# Shaping a minibinder against ferredoxin:thioredoxin reductase

A cysteine, set between a proline and an arginine in a loop, marked the binding site on ferredoxin:thioredoxin reductase from the Parcubacteria group. The site also took in a helix and a proline-rich loop. A helical minibinder of 63 residues was varied against it by a script, and each mutant was compared with the parent sequence, meaning the best design at that point. All structures and outcomes reflect how a predictive model saw the interface, and none was measured in a laboratory.

Target sequence: MINISKNAVEDLFSSLSSFNSCRGYFLNPDTAFTKSLIESLLINDDRYGYQACPCRLASGERSLDLDIICPCDYRDSDVAEFGACYCGLYVSRQLAQTGEPIKPIPERRPTKQDRLKSSNKKEIAMSEESNSIKYPIWRCEVCGYLCARDEAPDTCPICGVSRDRFAKVNIVTVAAK

Starting binder: QEESSLSRAERRARLEKFLEKLEERAREKGMPREHARAFIMLTKAFDSGDDEELERLMREFMS

Here is the predicted structure of the unmutated complex.
């Protein structure tokens, strides 16, 4: 049985509020709901060893769930398009100010079968590296931070996610049309 | 008797099957706040061992 203390929920709520306030990310102003989501993140952290999205079914293998570890790969797109992330933890500045109800948000995550196909395609695409750059290029899959380093940073300096949320990318010259 | 003798793993598998149905609906109709809340409440009820609450929630969110 997993038991999350009230103090652990309050601590994470305070930490997320503090970390996000200067980075342009807003927590859902429904504080009771937000704390419910935070408790669920902590339960998932205890169960799986990572804060899997509370509104998605985690596989239990970190490498298969990277895209749904909070903050998830889909957060920024969903906030931009719908005003909130899929679980409702993060919201747009407008929703944070108004408290307007969140509309239903379609699942942006590819299906399990499509993720298996995408994994193969990603491996193929990663073999096409630019020869003109002295260092490999790494992209944070959560926030888009790019860096040229021998290895990805231990943590993203912008959004704070761990190294395994970075992917090596190729810089490709595209003809202007 | 079968339910009273179900292992925690078997109960987890039933919960996961139910959550897969909620995910399928979300792909078709989006994730309403009630269903996001359902994910939270169902997993909490399962983790607390409150099988009566778990069954009540399943009925509530799949009506």
């Amino acid at each position: 049985m997993i038991n999350i203390s009230k103090n652990a929920v309050e601590d994470l709520f305070s930490s997320l509020s503090s970390f996000n306030s200067c980075r342009g990310y807003f927590l859902n102003p429904d504080t009771a709901f937000t704390k419910s989501l935070i408790e669920s993140l902590l339960i998932n952290d205890d169960r799986y060893g990572y804060q899997a999205c509370p509104c998605r079914l985690a596989s239990g293998e970190r490498s298969l769930d990277l895209d749904i570890i909070c903050p998830c790969d889909y957060r920024d797109s969903d906030v931009a398009e719908f005003g909130a992330c899929y679980c409702g933890l993060y919201v747009s500045r407008q929703l944070a100010q108004t408290g307007e109800p969140i509309k239903p948000i379609p699942e942006r995550r590819p299906t399990k079968q499509d993720r298996l196909k995408s994994s193969n395609k990603k491996e193929i695409a990663m073999s096409e590296e630019s020869n003109s750059i002295k260092y490999p290029i790494w992209r944070c899959e959560v926030c888009g931070y790019l860096c040229a380093r021998d290895e990805a940073p231990d943590t993203c300096p912008i959004c704070g996610v761990s190294r395994d949320r970075f992917a090596k990318v190729n810089i490709v010259t595209v003809a202007a049309k | 008797q079968e339910e009273s003798s179900l292992s925690r793993a078997e109960r987890r598998a039933r919960l996961e099957k139910f959550l897969e149905k909620l995910e399928e609906r979300a792909r078709e109709k989006g994730m309403p706040r009630e269903h996001a809340r359902a994910f939270i409440m169902l997993t909490k009820a399962f983790d607390s061992g409150d099988d009566e609450e778990l069954e009540r929630l399943m009925r509530e969110f799949m009506s």

## 1. R12Y/R33M

The R12Y/R33M mutant was computed to be neutral and was not retained. In the binder's first helix, tyrosine replaced an arginine lying near the like-charged target R47, and hydrogen-bonded to that residue as well as to target Y48. In the second helix, M33 still lay against target F33 and I102 but lacked the arginine's hydrogen bond to the target C87 backbone. Gain and loss may have cancelled.

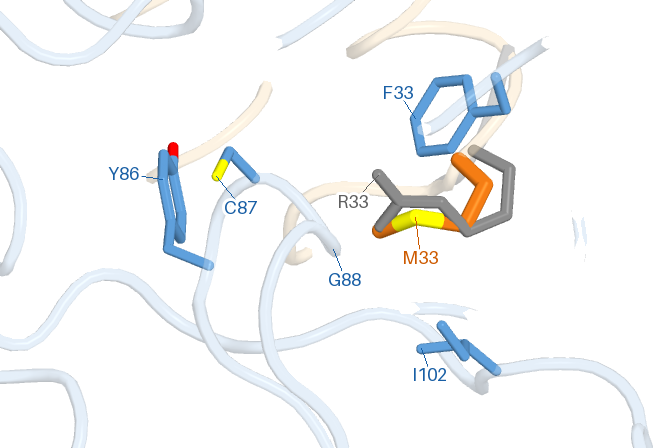
R33M beside target F33, C87 and I102, with the old side chain gray, the new one orange and target residues blue. Dashes in these pictures mark polar contacts in a single prediction; the discussion ignores those that don't recur across predictions.

## 2. M31P/A36G

M31P/A36G made little computed difference, and the parent sequence stood. Proline in the binder's loop kept contact with target Y86 but lost the backbone hydrogen bond to target I105, while G36 in the second helix only grazed target C55. The binder shifted, and its H35 gained a hydrogen bond to the C55 backbone, perhaps in compensation.

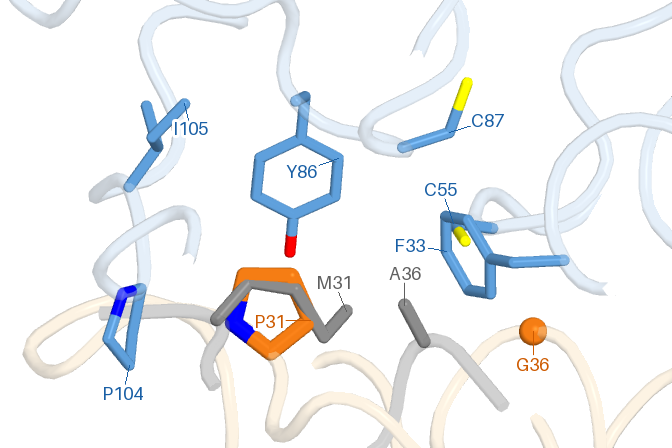
M31P and A36G with target F33, C55, Y86 and I105.

## 3. E20M/R33E

E20M/R33E was computed to be unfavorable. In the parent sequence, E20 of the first helix rested on target L57, and R33 on target F33 and I102. The mutant could not be placed reliably, so its contacts were unknown. Repulsion between the new glutamate and target D30 was one possible cause.

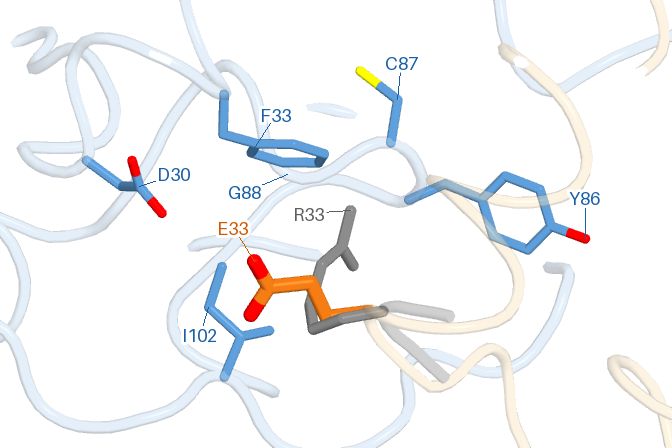
R33E with target D30, F33, C87 and I102.

## 4. E16I/R37M

E16I/R37M was computed to be favorable and became the parent sequence. R37, in the binder's second helix, had made no consistent contact, whereas methionine settled against target F33. In the first helix, I16 touched target L57 more lightly than glutamate had. A flexible nonpolar chain suits an aromatic ring, making M37 a plausible contributor, although neither mutation was tested alone.

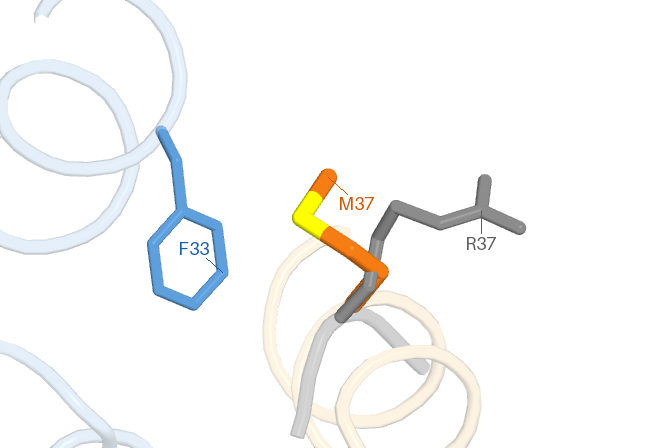
R37M beside target F33.

## 5. I16M/K44L

The computed effect of I16M/K44L was unfavorable. Binder M16 made fuller contact with target L57, but binder E23 lost its hold on that residue. In the second helix, leucine preserved the contact of K44 with target I43 while giving up its salt bridge to target E39. Nonpolar contact apparently did not repay the lost polar interactions.

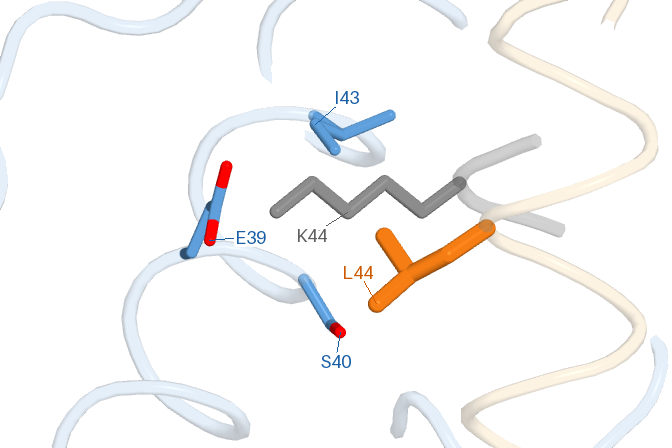
K44L with target E39, S40 and I43.

## 6. G30Y/R33L

G30Y/R33L was computed to be unfavorable. Tyrosine in the binder's loop lay against target P104 and P106, which glycine had only brushed, but neighboring binder M31 left target Y86. Binder L33 kept contact with target F33 without the salt bridge that R33 made to target D30 in this parent sequence. Either loss could have mattered.

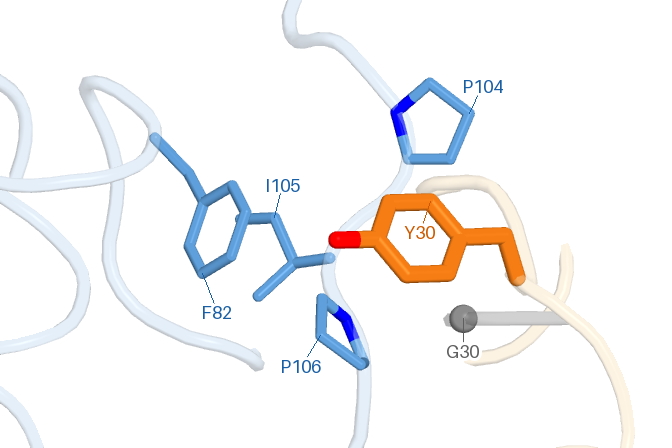
G30Y with target P104, I105 and P106.

## 7. E20R/R33K

E20R/R33K was computed to be neutral and was set aside. Binder R20 rested on target L57 as glutamate had, suggesting that this contact depended on the side chain's aliphatic stem more than its charge. Binder K33 reproduced both the salt bridge to target D30 and the packing against target F33.

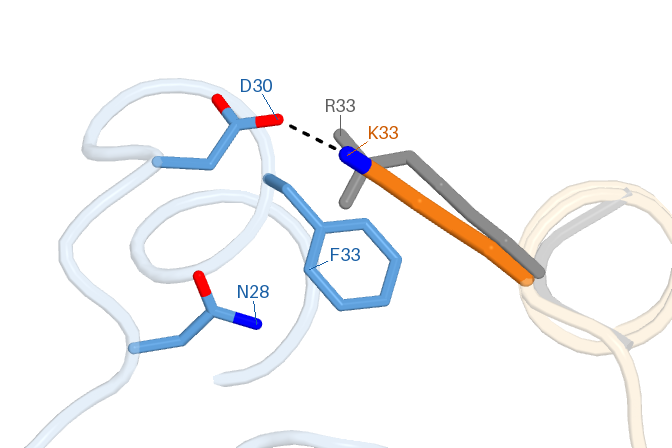
R33K with target N28, D30 and F33.

## 8. R33Q/K44R

For R33Q/K44R, the prediction was unfavorable. Binder Q33 stayed against target F33 but no longer paired with target D30. Binder R44, though still positive, lost the salt bridge to target E39 and scarcely reached target I43. Conserving a charge thus did not conserve its interaction, possibly because arginine differs from lysine in reach and shape.

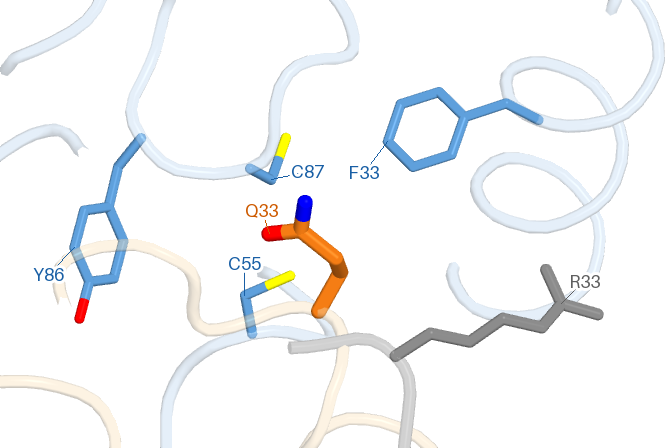
R33Q with target F33, C55, Y86 and C87, the old binder superimposed on the new pose.

## 9. G30R/R33W

The G30R/R33W mutant was computed to be unfavorable. Binder W33 only skimmed target F33 and I102 and could not form the salt bridge to target D30. Binder R30 reached target P106, but the adjacent M31 lost both its contact with target Y86 and its backbone bond to target I105. As with tyrosine, a large residue at position 30 may have displaced the loop.

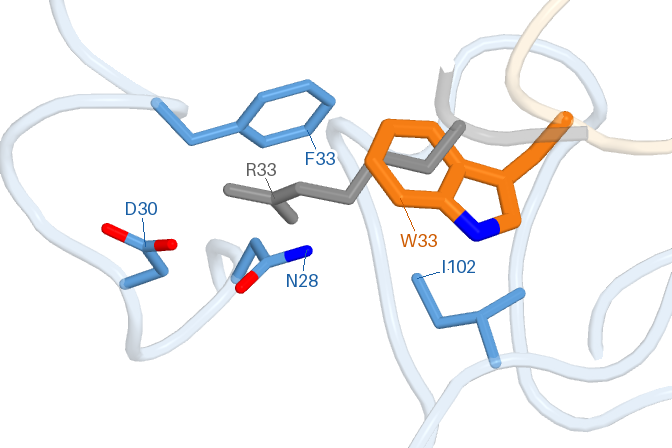
R33W with target D30, F33 and I102.

## 10. R12E/R27K

R12E/R27K gave an unfavorable computed result. Binder E12 turned the like-charge approach to target R47 into a salt bridge, ordinarily a benefit. However, R27 in the first helix had lain along target E107 and T111 and hydrogen-bonded to the backbone of target R109 and P110, whereas lysine merely grazed E107. Losing the guanidinium group, with its broad array of donors, probably outweighed the new charge pair.

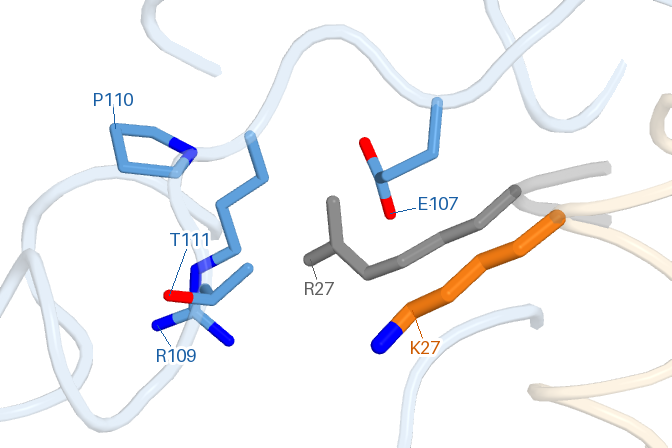
R27K with target E107, R109, P110 and T111.

## 11. E23G/M31N

E23G/M31N was computed to be strongly unfavorable, and no dependable binding pose emerged. Binder E23 had packed against target L57 and bonded to its backbone, while binder M31 had engaged target Y86 and I105. Glycine removed a side chain and may have loosened the first helix, and polar asparagine may have suited the tyrosine ring poorly.

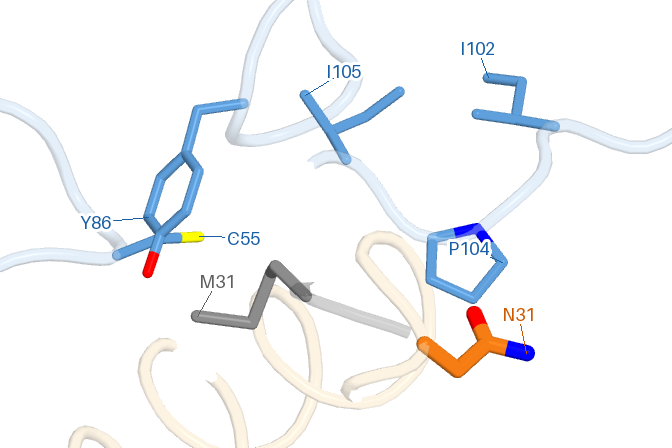
M31N with target C55, Y86 and I105, the mutant superimposed on the earlier design's pose.

## 12. A26Y/R27I

The prediction for A26Y/R27I was strongly unfavorable, with the binder's placement left uncertain. In the first helix, the small A26 had fitted against target Y86, where a tyrosine may have lacked room. Isoleucine, for its part, could not supply the side-chain hydrogen bonds that R27 had made to the target backbone. The two effects could not be separated.

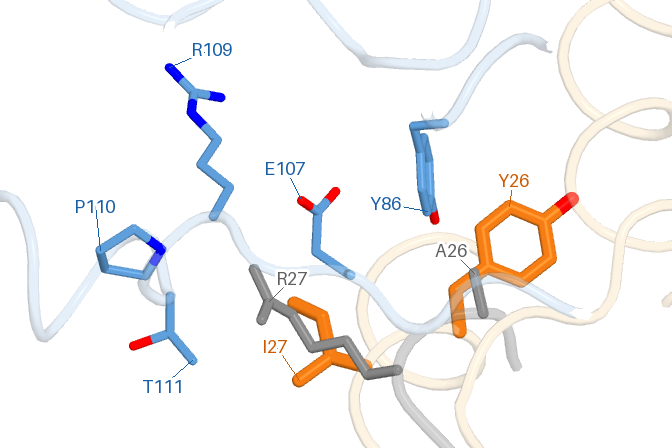
A26Y and R27I with target Y86, E107, R109 and P110.

## 13. I16E/I40L

I16E/I40L was computed to be unfavorable. In the second helix, L40 kept the contacts with target S36 and L37 and added target P54. The restored binder E16 lay against target L57, but binder E23 lost its contacts there and sat near the like-charged target E107. As in mutant 5, closer contact from position 16 coincided with the release of E23, which may have been the real cost.

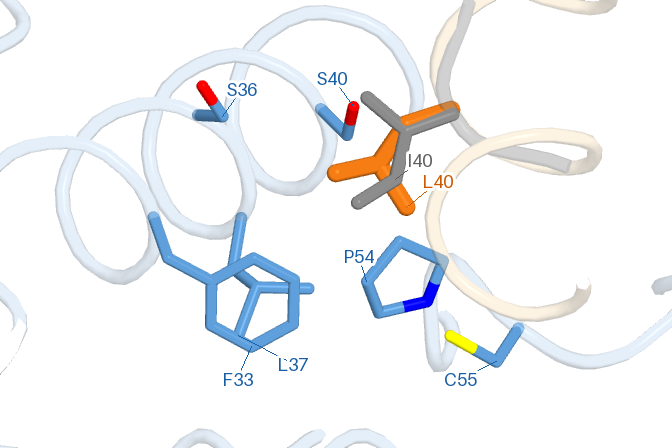
I40L with target S36, L37 and P54.

## 14. E28R/P32S

E28R/P32S was computed to be strongly favorable, and both mutations were carried forward. Position 28 in the first helix had no stable target contact before or after, and serine in the loop met target P104 as proline had. Binder M31 gained contact with target C55 and binder A36 with target F33, while binder E20 left target L57. These modest changes did not explain so large a gain, although removing proline may have let the loop settle better.

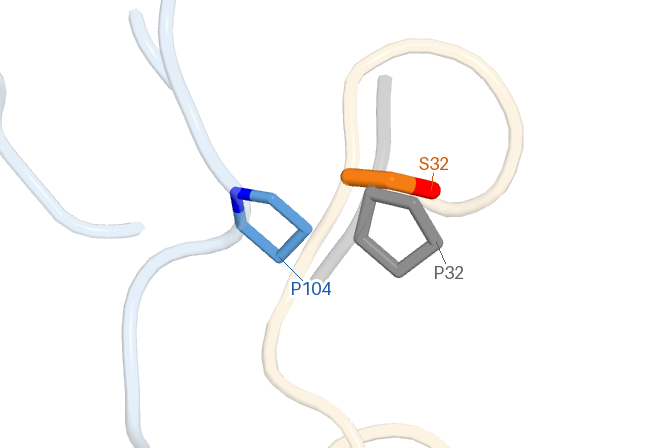
P32S beside target P104.

## 15. G30A/A36L

The G30A/A36L mutant was computed to be strongly unfavorable. Both new side chains added contact, A30 with target P104, I105 and P106, and L36 with target C55 and C87. Around them, however, binder M31, S32 and I40 parted from target C55, P104 and L37, respectively. Extra bulk at closely fitting positions may have wedged the surfaces apart.

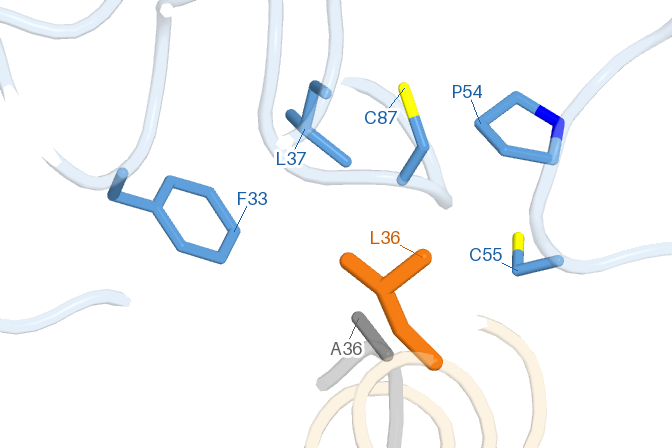
A36L with target F33, C55 and C87.

## 16. R33H/A36E

R33H/A36E had a strongly unfavorable computed effect and yielded no trustworthy pose. Both original binder residues had lain against target F33. Histidine, shorter and mostly uncharged, was unlikely to preserve the salt bridge to target D30, and glutamate would presumably have forced a charge into a tight, largely nonpolar space.

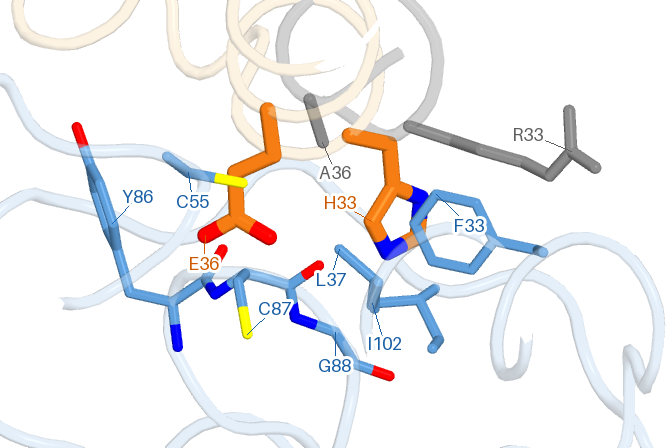
R33H and A36E with target F33, L37, C55 and C87, the mutant superimposed on the earlier design's pose.

## 17. R33Q/E55D

R33Q/E55D was computed to be neutral, leaving the parent sequence unchanged. Binder Q33 remained on target F33 and replaced the salt bridge to target D30 with a hydrogen bond. Position 55, in the binder's third helix, made no lasting target contact in either form. A positive charge at position 33 therefore seemed dispensable here, where a polar link to D30 survived.

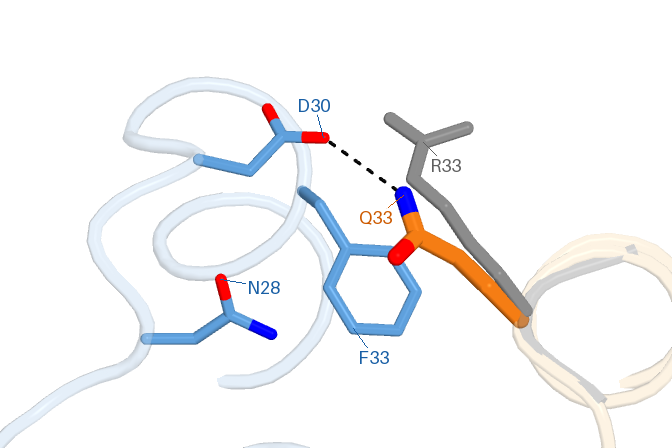
R33Q with target N28, D30 and F33.

## 18. M31A/S48K

M31A/S48K was computed to be favorable and became the parent sequence. Alanine kept the loop's contact with target Y86 and its backbone bond to target I105, but no longer touched target C55. Binder H35 now hydrogen-bonded to the C55 backbone, and binder F39 and E20 regained target P54 and L57, respectively. K48 in the second helix only brushed target M1, as serine had. The smaller loop residue may have allowed closer seating, though a role for the added charge was not excluded.

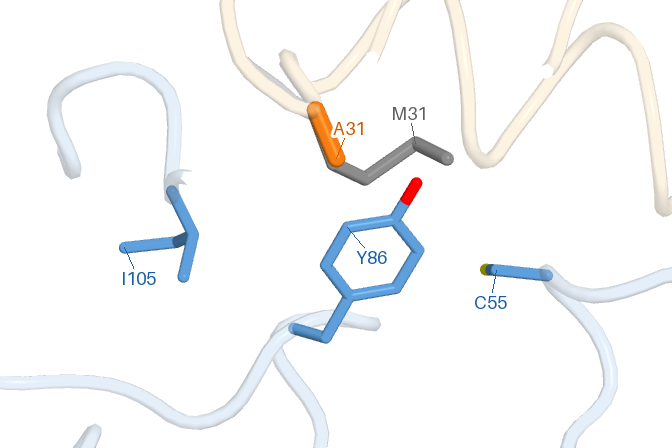
M31A with target C55, Y86 and I105.

## 19. A31M/R33Q

The computed effect of A31M/R33Q was unfavorable. Methionine retained the contacts with target Y86 and I105, but the bond from binder H35 to target C55 disappeared. Binder Q33 again hydrogen-bonded to target D30. Since that arrangement had been tolerated in mutant 17, the return of methionine was the likelier cause.

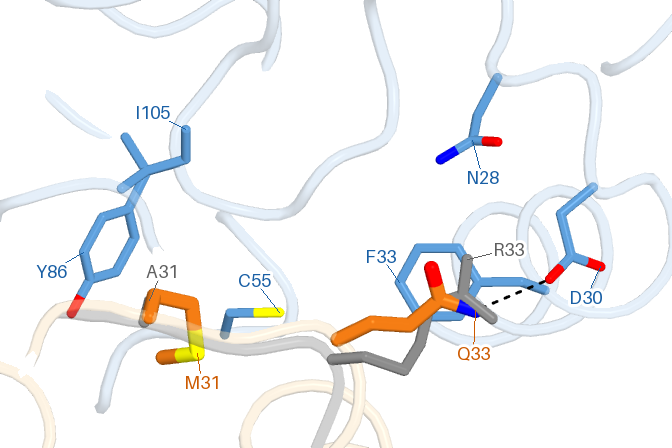
A31M and R33Q with target D30, F33, C55, Y86 and I105.

## The resulting design and the target's preferences

The best design was mutant 18, which carried E16I/E28R/M31A/P32S/R37M/S48K. It was computed to be far more favorable than the starting binder, and its interface was predicted with confidence.

Final binder: QEESSLSRAERRARLIKFLEKLEERARRKGASREHAMAFIMLTKAFDKGDDEELERLMREFMS

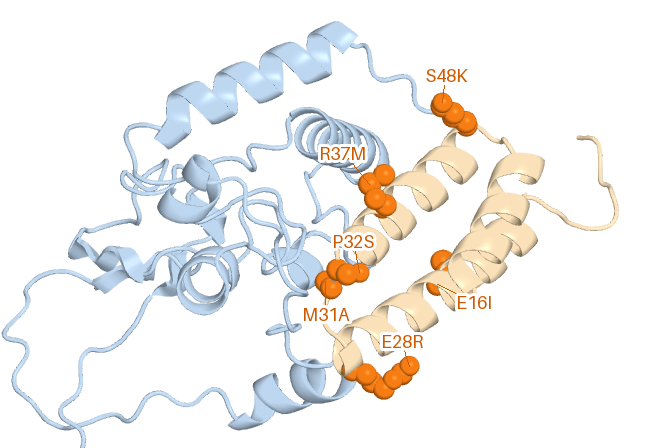
The final complex, with the target pale blue, the binder pale orange and side chains that differ from the start shown as orange spheres.

In the binder's first helix, the predictions favored side chains that hydrogen-bonded to the target's backbone: glutamate at 23 for target L57, and arginine at 27 for the loop around target R109. Binder I16 and E20 also lay against L57, and position 20 tolerated either charge. In the binder's loop, the favored residues were small: glycine at 30, alanine at 31 with its backbone paired to target I105, and serine at 32.

In the second helix, the predictions favored alanine at 36 and methionine at 37 against target F33, with arginine, lysine or, in some settings, glutamine at 33 reaching target D30. Binder H35 bonded to the target C55 backbone, while the nonpolar F39 covered target P54 to L57 and I40 met target S36 and L37. Lysine at 44 and aspartate at 47 paired with target E39 and R47, respectively.

The predictions disfavored mutants that enlarged binder positions 26, 30 or 36, placed an acid at 33 or 36, or replaced E23, R27 or K44. Because mutations came in pairs, these preferences remained inferences, but added contact at one position repeatedly failed to help when established contacts nearby were lost.